Biochemist: The target is the YprB ribonuclease H-like domain-containing protein from Halobacteria.

Target sequence: MSTLATIAFDIETTGFSTTDQLTVVGFDAEIGSRVFLNTDGSACASDIEQRVNEHLTTPVTLSVHDDEDALLDAVKTFVDTTIAQRDVKLVAYNGETWKGGFDLPFLRTRLSHHGREWPFAELPYIGVMEVFSSRFNTSENSLTGVYDELVASGHGAVDPFGESSEAVNAWETGDFGAVVLHNIADIRRTRALMDVAERYCSKSDFSMKSLDPVISEG

Starting nanobody: EVQLVESGGGVVQPGGSLRLSCAASGFTFSDRSNYWYRQAAGIERELIASILTSGIAVYVDSVKGRFTISRDNSENTMYLQMNSLRAEDTGLYYCASQPGPADDNDPLFNLYWGQGTLVTVSS

In silico complex, binder last:
């Protein structure tokens, strides 16, 4: 049985409510990352992609969007043209349900708000937090905590933040490069943890799910 | 039909320089991301340099400041200028390229690979 390639996924937001918006959507593969930034009309340095890449050893392709709707349109296009045509699985640290995860519930709400199609049709999905909370004896359940206990060698991580709450403040003050680097750090941590899980856990330890909606709209 | 051909490898003393070339046929370098990898004996192949369609270059720490990736779009050729070479730079050097067009700007594709060119750094 062939193993699907891992595409790690994570979002950043302005908060947790249905009126908050996406600020970053990121995808990571072994050879590089694809990241989408919503500035909500704020000024952004024209060389932000170059500046972000100066901190990295594996490249990121970054696009900047004036609002959330434009960001979501670009994500749909990227998934349709790039991810959906591959033997891949989508992996996030936090799971697929509210209270057991955040990313997909938040994304569903924002897509519904904008009347946009679901972008992840036909993709297998794994949320890995449950694997680490039930199959490993780590002292914490957070992405950073689990990563630091099991993987971290070299604390030269690209993450400029000690705590995730700093990303909201950075975005609000226009420090977009820092928010993007934080997202990249998290998707790379997520991919690294998926590799650990695959090395030491059986196939039945994972809850791989379809992300297909019940109704495929045209 | 798609082919990547590396050249420019050879024997050089420590501190010396080499320029590797990679000629592409069957597709264009300028509309996708391109890469250099190297493989020392008994070691897994490692990414060392990347160039995006935008021209932004990214390097691993061990070569940053010594190696330069570049592209000549009119000749459909990619280069790796290697300066201040060290014994640990010895290995087989591969060029690699994304198989799809730049509009996807896709780091997720499987890569097209060349056959490699050997670089030996010895005194």
């Amino acid at each position: 049985m062939s193993t699907l390639a891992t595409i790690a996924f994570d979002i950043e937001t302005t908060g947790f409510s249905t009126t908050d918006q996406l600020t970053v959507v990121g995808f990571d593969a072994e050879i590089g990352s694809r990241v989408f930034l919503n500035t909500d009309g704020s000024a952004c340095a024209s060389d932000i992609e170059q500046r972000v890449n100066e901190h990295l050893t594996t490249p990121v392709t970054l696009s900047v969007h004036d609002d959330e709707d434009a960001l979501l349109d670009a994500v749909k296009t990227f998934v349709d043209t790039t991810i959906a045509q591959r033997d891949v699985k989508l992996v996030a640290y936090n799971g697929e349900t509210w209270k057991g995860g955040f990313d997909l519930p938040f994304l569903r709400t924002r897509l519904s708000h904008h009347g946009r199609e679901w972008p992840f049709a036909e993709l297998p999905y794994i949320g890995v937090m449950e694997v680490f909370s039930s199959r490993f004896n780590t002292s914490e359940n957070s992405l950073t905590g689990v990563y630091d206990e099991l993987v971290a060698s070299g604390h030269g991580a690209v993450d400029p933040f000690g705590e995730s709450s700093e990303a909201v403040n950075a975005w609000e003050t226009g420090d977009f490069g820092a928010v993007v680097l934080h997202n990249i750090a998290d998707i790379r941590r997520t991919r690294a943890l998926m590799d650990v899980a695959e090395r030491y856990c059986s196939k039945s330890d994972f809850s791989m799910k379809s992300l297909d909606p019940v109704i495929s709209e045209g | 039909e798609v082919q990547l051909v590396e050249s420019g490898g050879g024997v050089v003393q420590p501190g010396g320089s080499l320029r590797l070339s990679c000629a592409a046929s069957g597709f264009t370098f300028s509309d996708r991301s391109n890469y250099w990898y190297r493989q020392a004996a008994g070691i897994e192949r490692e990414l060392i340099a990347s160039i995006l369609t935008s021209g932004i270059a990214v390097y691993v720490d061990s070569v940053k400041g010594r190696f330069t990736i570049s592209r000549d779009n009119s000749e459909n050729t990619m280069y790796l200028q290697m300066n201040s070479l060290r014994a640990e730079d010895t290995g087989l050097y591969y060029c690699a390229s994304q198989p799809g067009p730049a509009d996807d700007n896709d780091p997720l594709f499987n890569l097209y690979w060349g056959q490699g060119t050997l670089v030996t750094v010895s005194s």

Structural biologist: Every structure here, and every gain, loss or tie in binding, is computed rather than measured.

Biochemist: Numbering straight along each chain, the first step is V58K in the binder's CDR2. The valine rests against target residues N53, T57, T58 and P59. Does V58K make the binder less effective?

Structural biologist: Yes, far less effective in the predictions, with no reliable bound arrangement. A long, charged lysine probably suits this spot, where a target helix leads into a loop, much less than a compact, nonpolar valine.

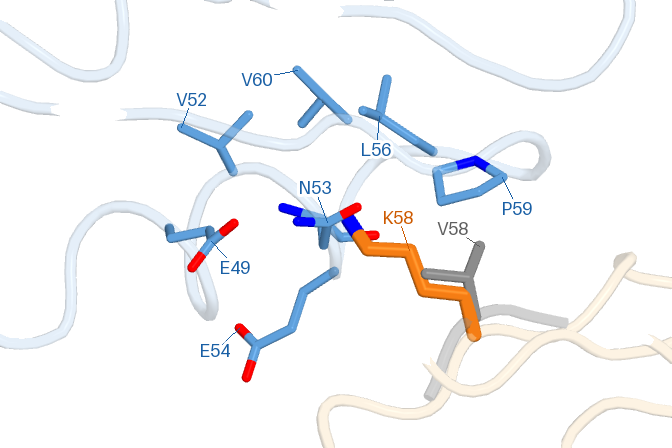
V58K laid onto the earlier pose, with the old side chain gray, the new one orange and target residues including N53, L56 and P59 blue. Here and below, any dashes link polar atoms that lie close in one sampled model; some don't hold up in repeat predictions, and the text doesn't count them.

Biochemist: Binder S33, in CDR1, has no consistent contact with the target. Does binding get worse or better with S33I?

Structural biologist: Better, the predictions say, so this becomes the working design. The isoleucine only grazes target P59 and T61, but binder Y35 gains a hydrogen bond to the backbone of target I31. Isoleucine branches at its beta carbon, which restricts the backbone and may help position nearby Y35.

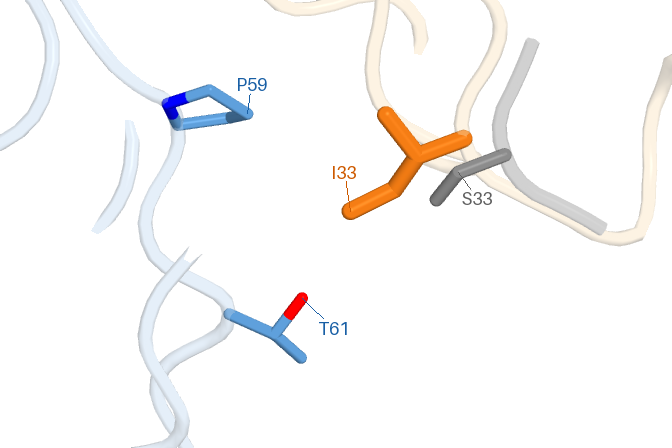
S33I with target P59 and T61.

Biochemist: In the binder's CDR3, L108 lies against target A29, F78 and T82. Is the L108I variant a stronger binder?

Structural biologist: No, it's predicted to be weaker. Isoleucine merely brushes target I31, and although binder P107 picks up target F78, the Y35 hydrogen bond disappears. The two side chains are equally large and both nonpolar, so leucine's shape seems to matter.

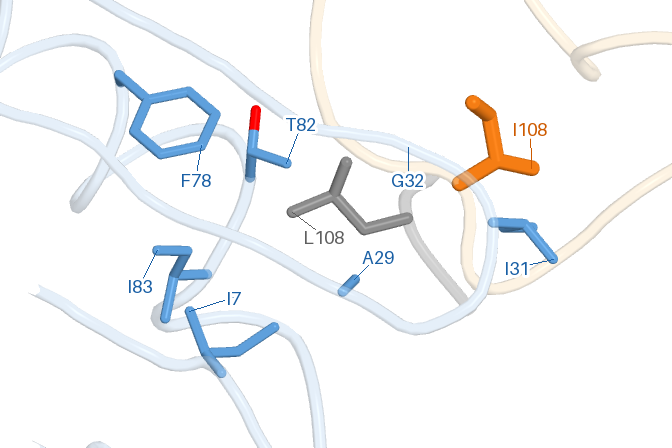
L108I with target residues including A29, I31, F78 and T82.

Biochemist: Binder S50, in CDR2, sits against target P59. Does S50T render the binder less effective?

Structural biologist: Yes, it's expected to be much less effective, and no convincing complex emerges. Threonine keeps the hydroxyl and adds just a methyl group, which suggests there is very little room beside that proline.

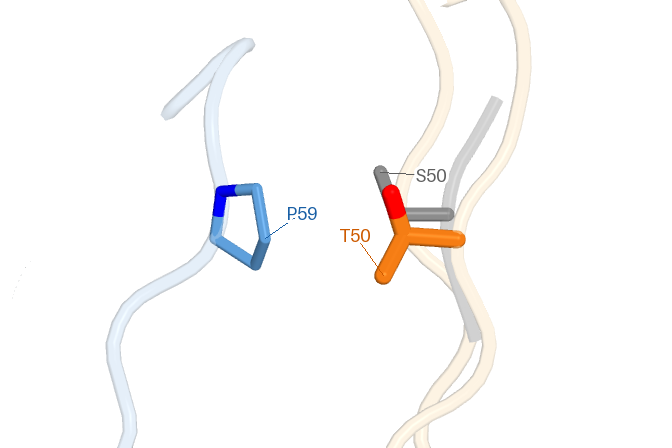
S50T with target P59.

Biochemist: Binder Y35, in CDR1, touches target P59 as well as hydrogen bonding to the I31 backbone. Is binding worse or better with Y35L?

Structural biologist: Far worse, by the computed estimate. Leucine makes no lasting contact, while binder I56 loses target N53 and binder V58 loses target T58. Lacking tyrosine's reach and hydroxyl, it presumably cannot bridge the two target loops.

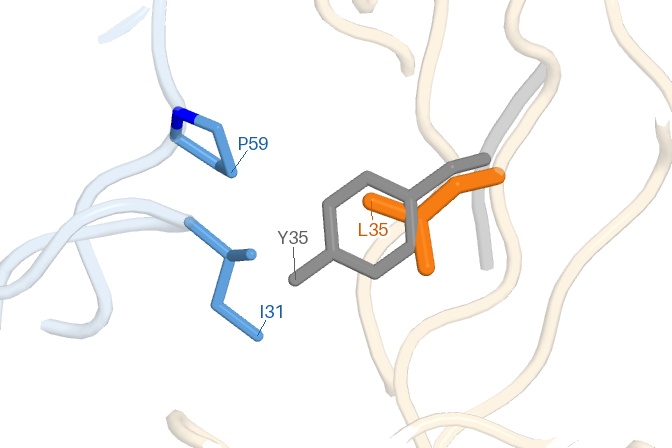
Y35L with target I31 and P59.

Biochemist: Back to binder V58, against target N53, T57, T58 and P59. Is V58S a stronger binder?

Structural biologist: No, it's predicted to be much weaker, and it finds no dependable position on the target. Small, polar serine fares badly, as long, charged lysine does, so valine's close nonpolar fit is probably what counts.

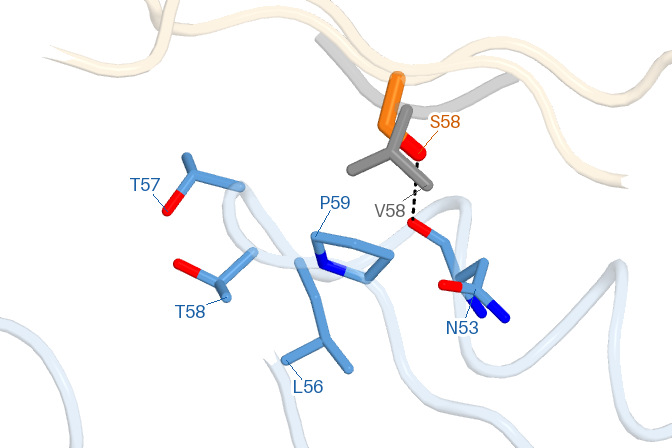
V58S with target N53, L56, T57, T58 and P59.

Biochemist: The working design's I33 lightly touches target P59 and T61. Does I33N make it less effective at binding?

Structural biologist: Yes, less effective as modelled. Asparagine skims target T61, and binder L108 gains target G32 and S33, but the Y35 hydrogen bond is lost. Like serine, asparagine has no beta branch, which fits the idea that this position supports Y35.

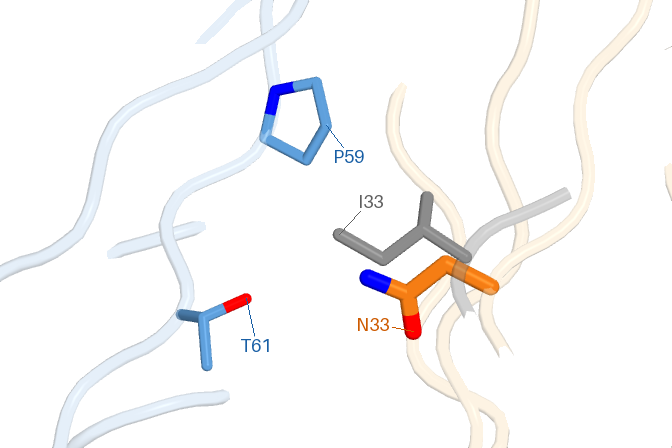
I33N with target P59 and T61.

Biochemist: Binder L52, in CDR2, leans on target E49 and P59. Can you tell me whether binding gets worse or better with L52Y?

Structural biologist: Much worse, going by the predictions. There is no trustworthy complex to read contacts from, but the longer, rigid tyrosine may not fit where leucine does.

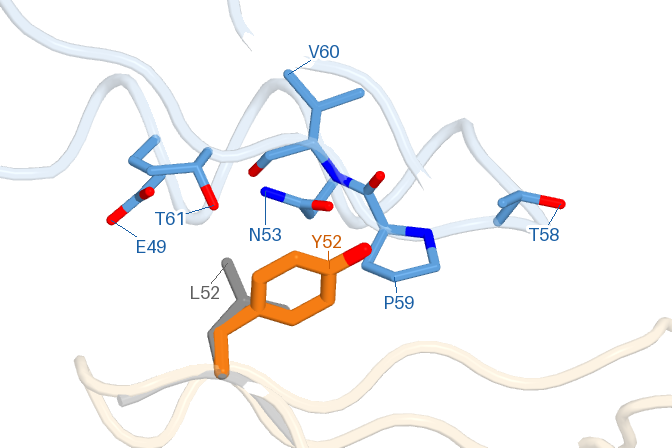
L52Y laid onto the earlier pose, with target residues including E49, N53 and P59.

Biochemist: Returning to binder I33 and its glancing contact with target P59 and T61, is I33T a stronger binder?

Structural biologist: No, it's expected to bind about as well, and the working design keeps isoleucine. Threonine has no regular contact with the target, but it shares the beta branch that serine and asparagine lack. Local shape therefore seems more important here than direct contact.

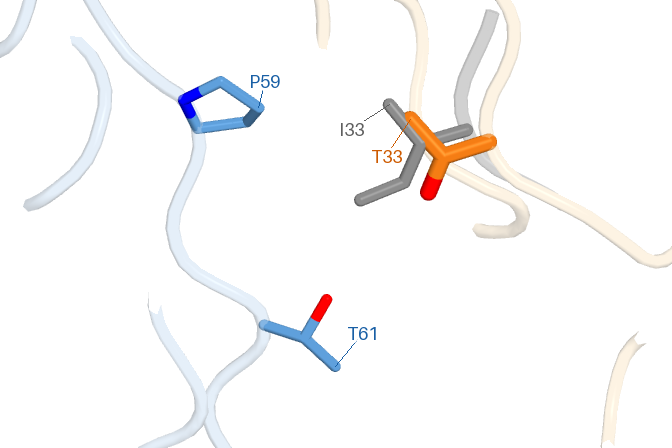
I33T with target P59 and T61.

Biochemist: The next substitution is S50F, at the binder serine beside target P59. Does it leave the binder less effective?

Structural biologist: Yes, predicted binding falls steeply, with no credible placement on the target. Both threonine and the much larger phenylalanine do badly here, so crowding is the likely cause.

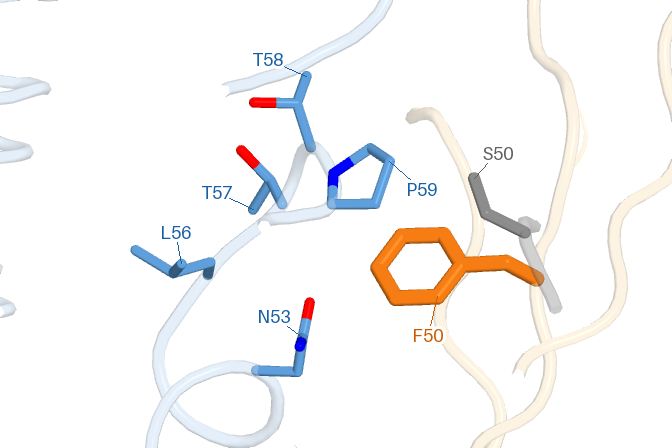
S50F with target N53, L56, T57, T58 and P59.

Biochemist: What about L108T, replacing the binder leucine that meets target A29, F78 and T82? Worse or better?

Structural biologist: Far worse, most likely, and the computed complex is too uncertain to interpret. Threonine branches early, like isoleucine, and is also shorter and more polar. This largely hydrophobic patch apparently favors a nonpolar side chain that branches farther out.

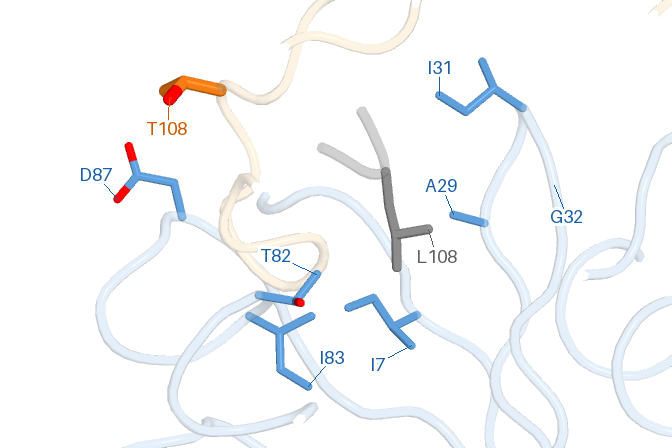
L108T laid onto the earlier pose, with target residues including A29, I31 and T82.

Biochemist: Binder P99, in CDR3, makes no persistent contact with the target. Is the P99G variant a stronger binder?

Structural biologist: Yes, it's predicted to be stronger, and P99G joins S33I in the working design. Glycine makes no persistent contact either, but binder D104 gains a salt bridge with target R86. Replacing rigid proline with flexible glycine may let the loop bring those opposite charges together.

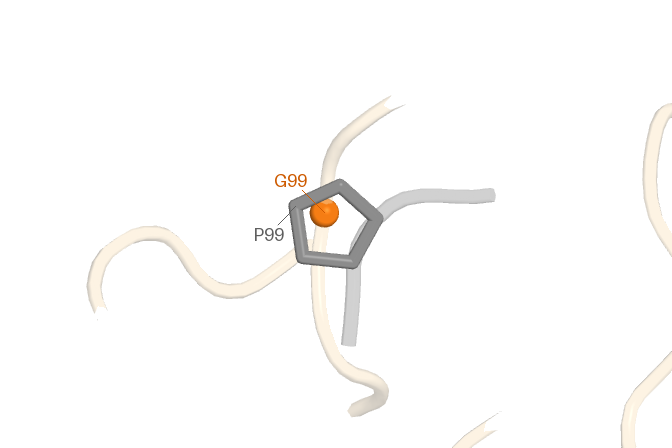
P99G, with no target residue near enough to be drawn.

Biochemist: Binder L111, also in CDR3, rests on target I31. Does L111W render the binder less effective?

Structural biologist: Yes, far less, according to the predictions. Tryptophan still meets I31, binder D106 and F109 gain target T82, and binder L108 gains target S33. These contacts don't explain the drop, though the bulky ring might push the loop into a less favorable shape.

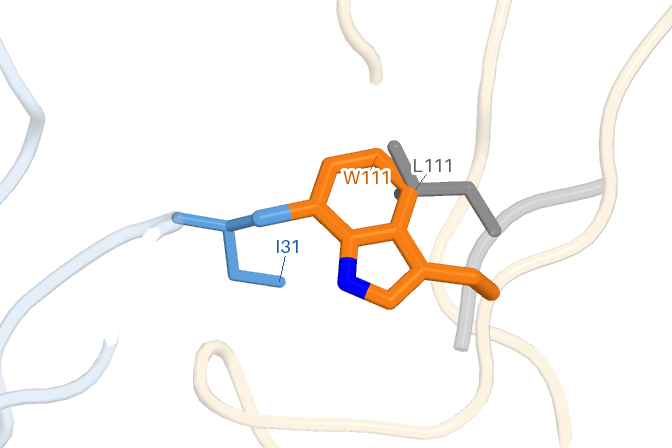
L111W with target I31.

Biochemist: Binder S54, in CDR2, only just reaches target E49. Does binding get worse or better with S54Y?

Structural biologist: Much worse is the prediction, with no well-defined complex. Serine's light contact need not mean spare room, and a tyrosine ring could crowd the target helix carrying E49, Q50 and N53.

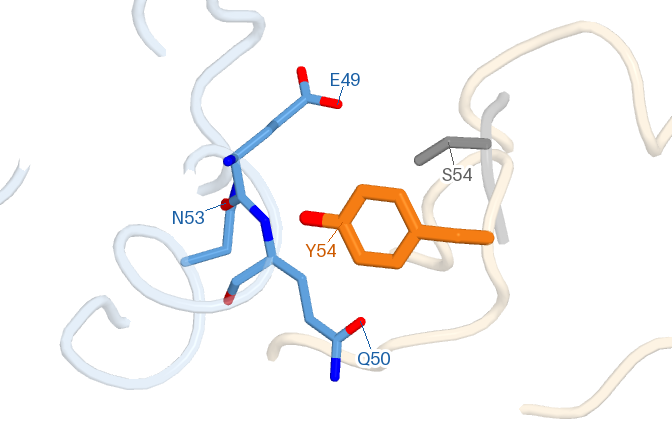
S54Y with target E49, Q50 and N53.

Biochemist: Which variant ranks highest overall?

Structural biologist: S33I/P99G. It is predicted to bind far better than the starting nanobody, with moderate confidence in the modelled interface.

Its sequence: EVQLVESGGGVVQPGGSLRLSCAASGFTFSDRINYWYRQAAGIERELIASILTSGIAVYVDSVKGRFTISRDNSENTMYLQMNSLRAEDTGLYYCASQGGPADDNDPLFNLYWGQGTLVTVSS

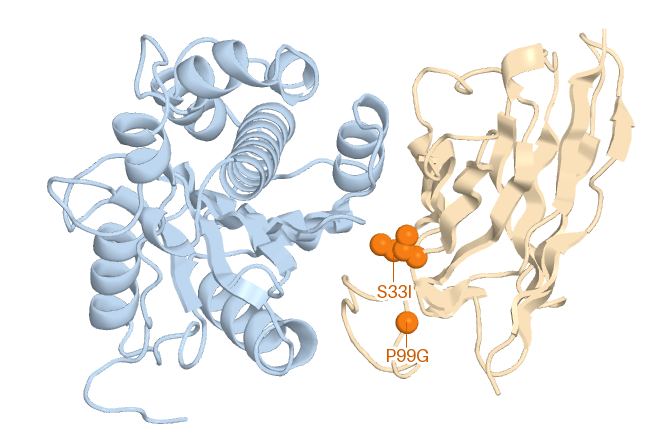
The whole S33I/P99G complex, with the target pale blue, the binder pale orange and the side chains that differ from the start as orange spheres.

Biochemist: So what does this target want from a binder?

Structural biologist: The predictions favor a close fit on two surfaces. Around target P59 and the preceding helix, they favor compact, nonpolar valine at binder position 58, leucine at 52 and small serines at 50 and 54. Binder Y35 links that region to target I31 through its ring and hydroxyl. Binder I56 and framework residues L47, V60 and K64 also make contact on this side, though no substitution tests them.

On the other surface, around target A29, I31, F78 and T82, they favor leucines at binder positions 108 and 111. Binder F109 lies against target I7, A29, R86 and V88, and binder D104 pairs with R86, both also untested. Behind the main contacts, a beta-branched residue at binder position 33 and glycine at 99 are preferred, probably because they help place other residues.

The predictions argue against extra bulk at binder positions 50, 52, 54 and 111, polar or charged residues at 58, beta branching at 108, and giving up the tyrosine at 35.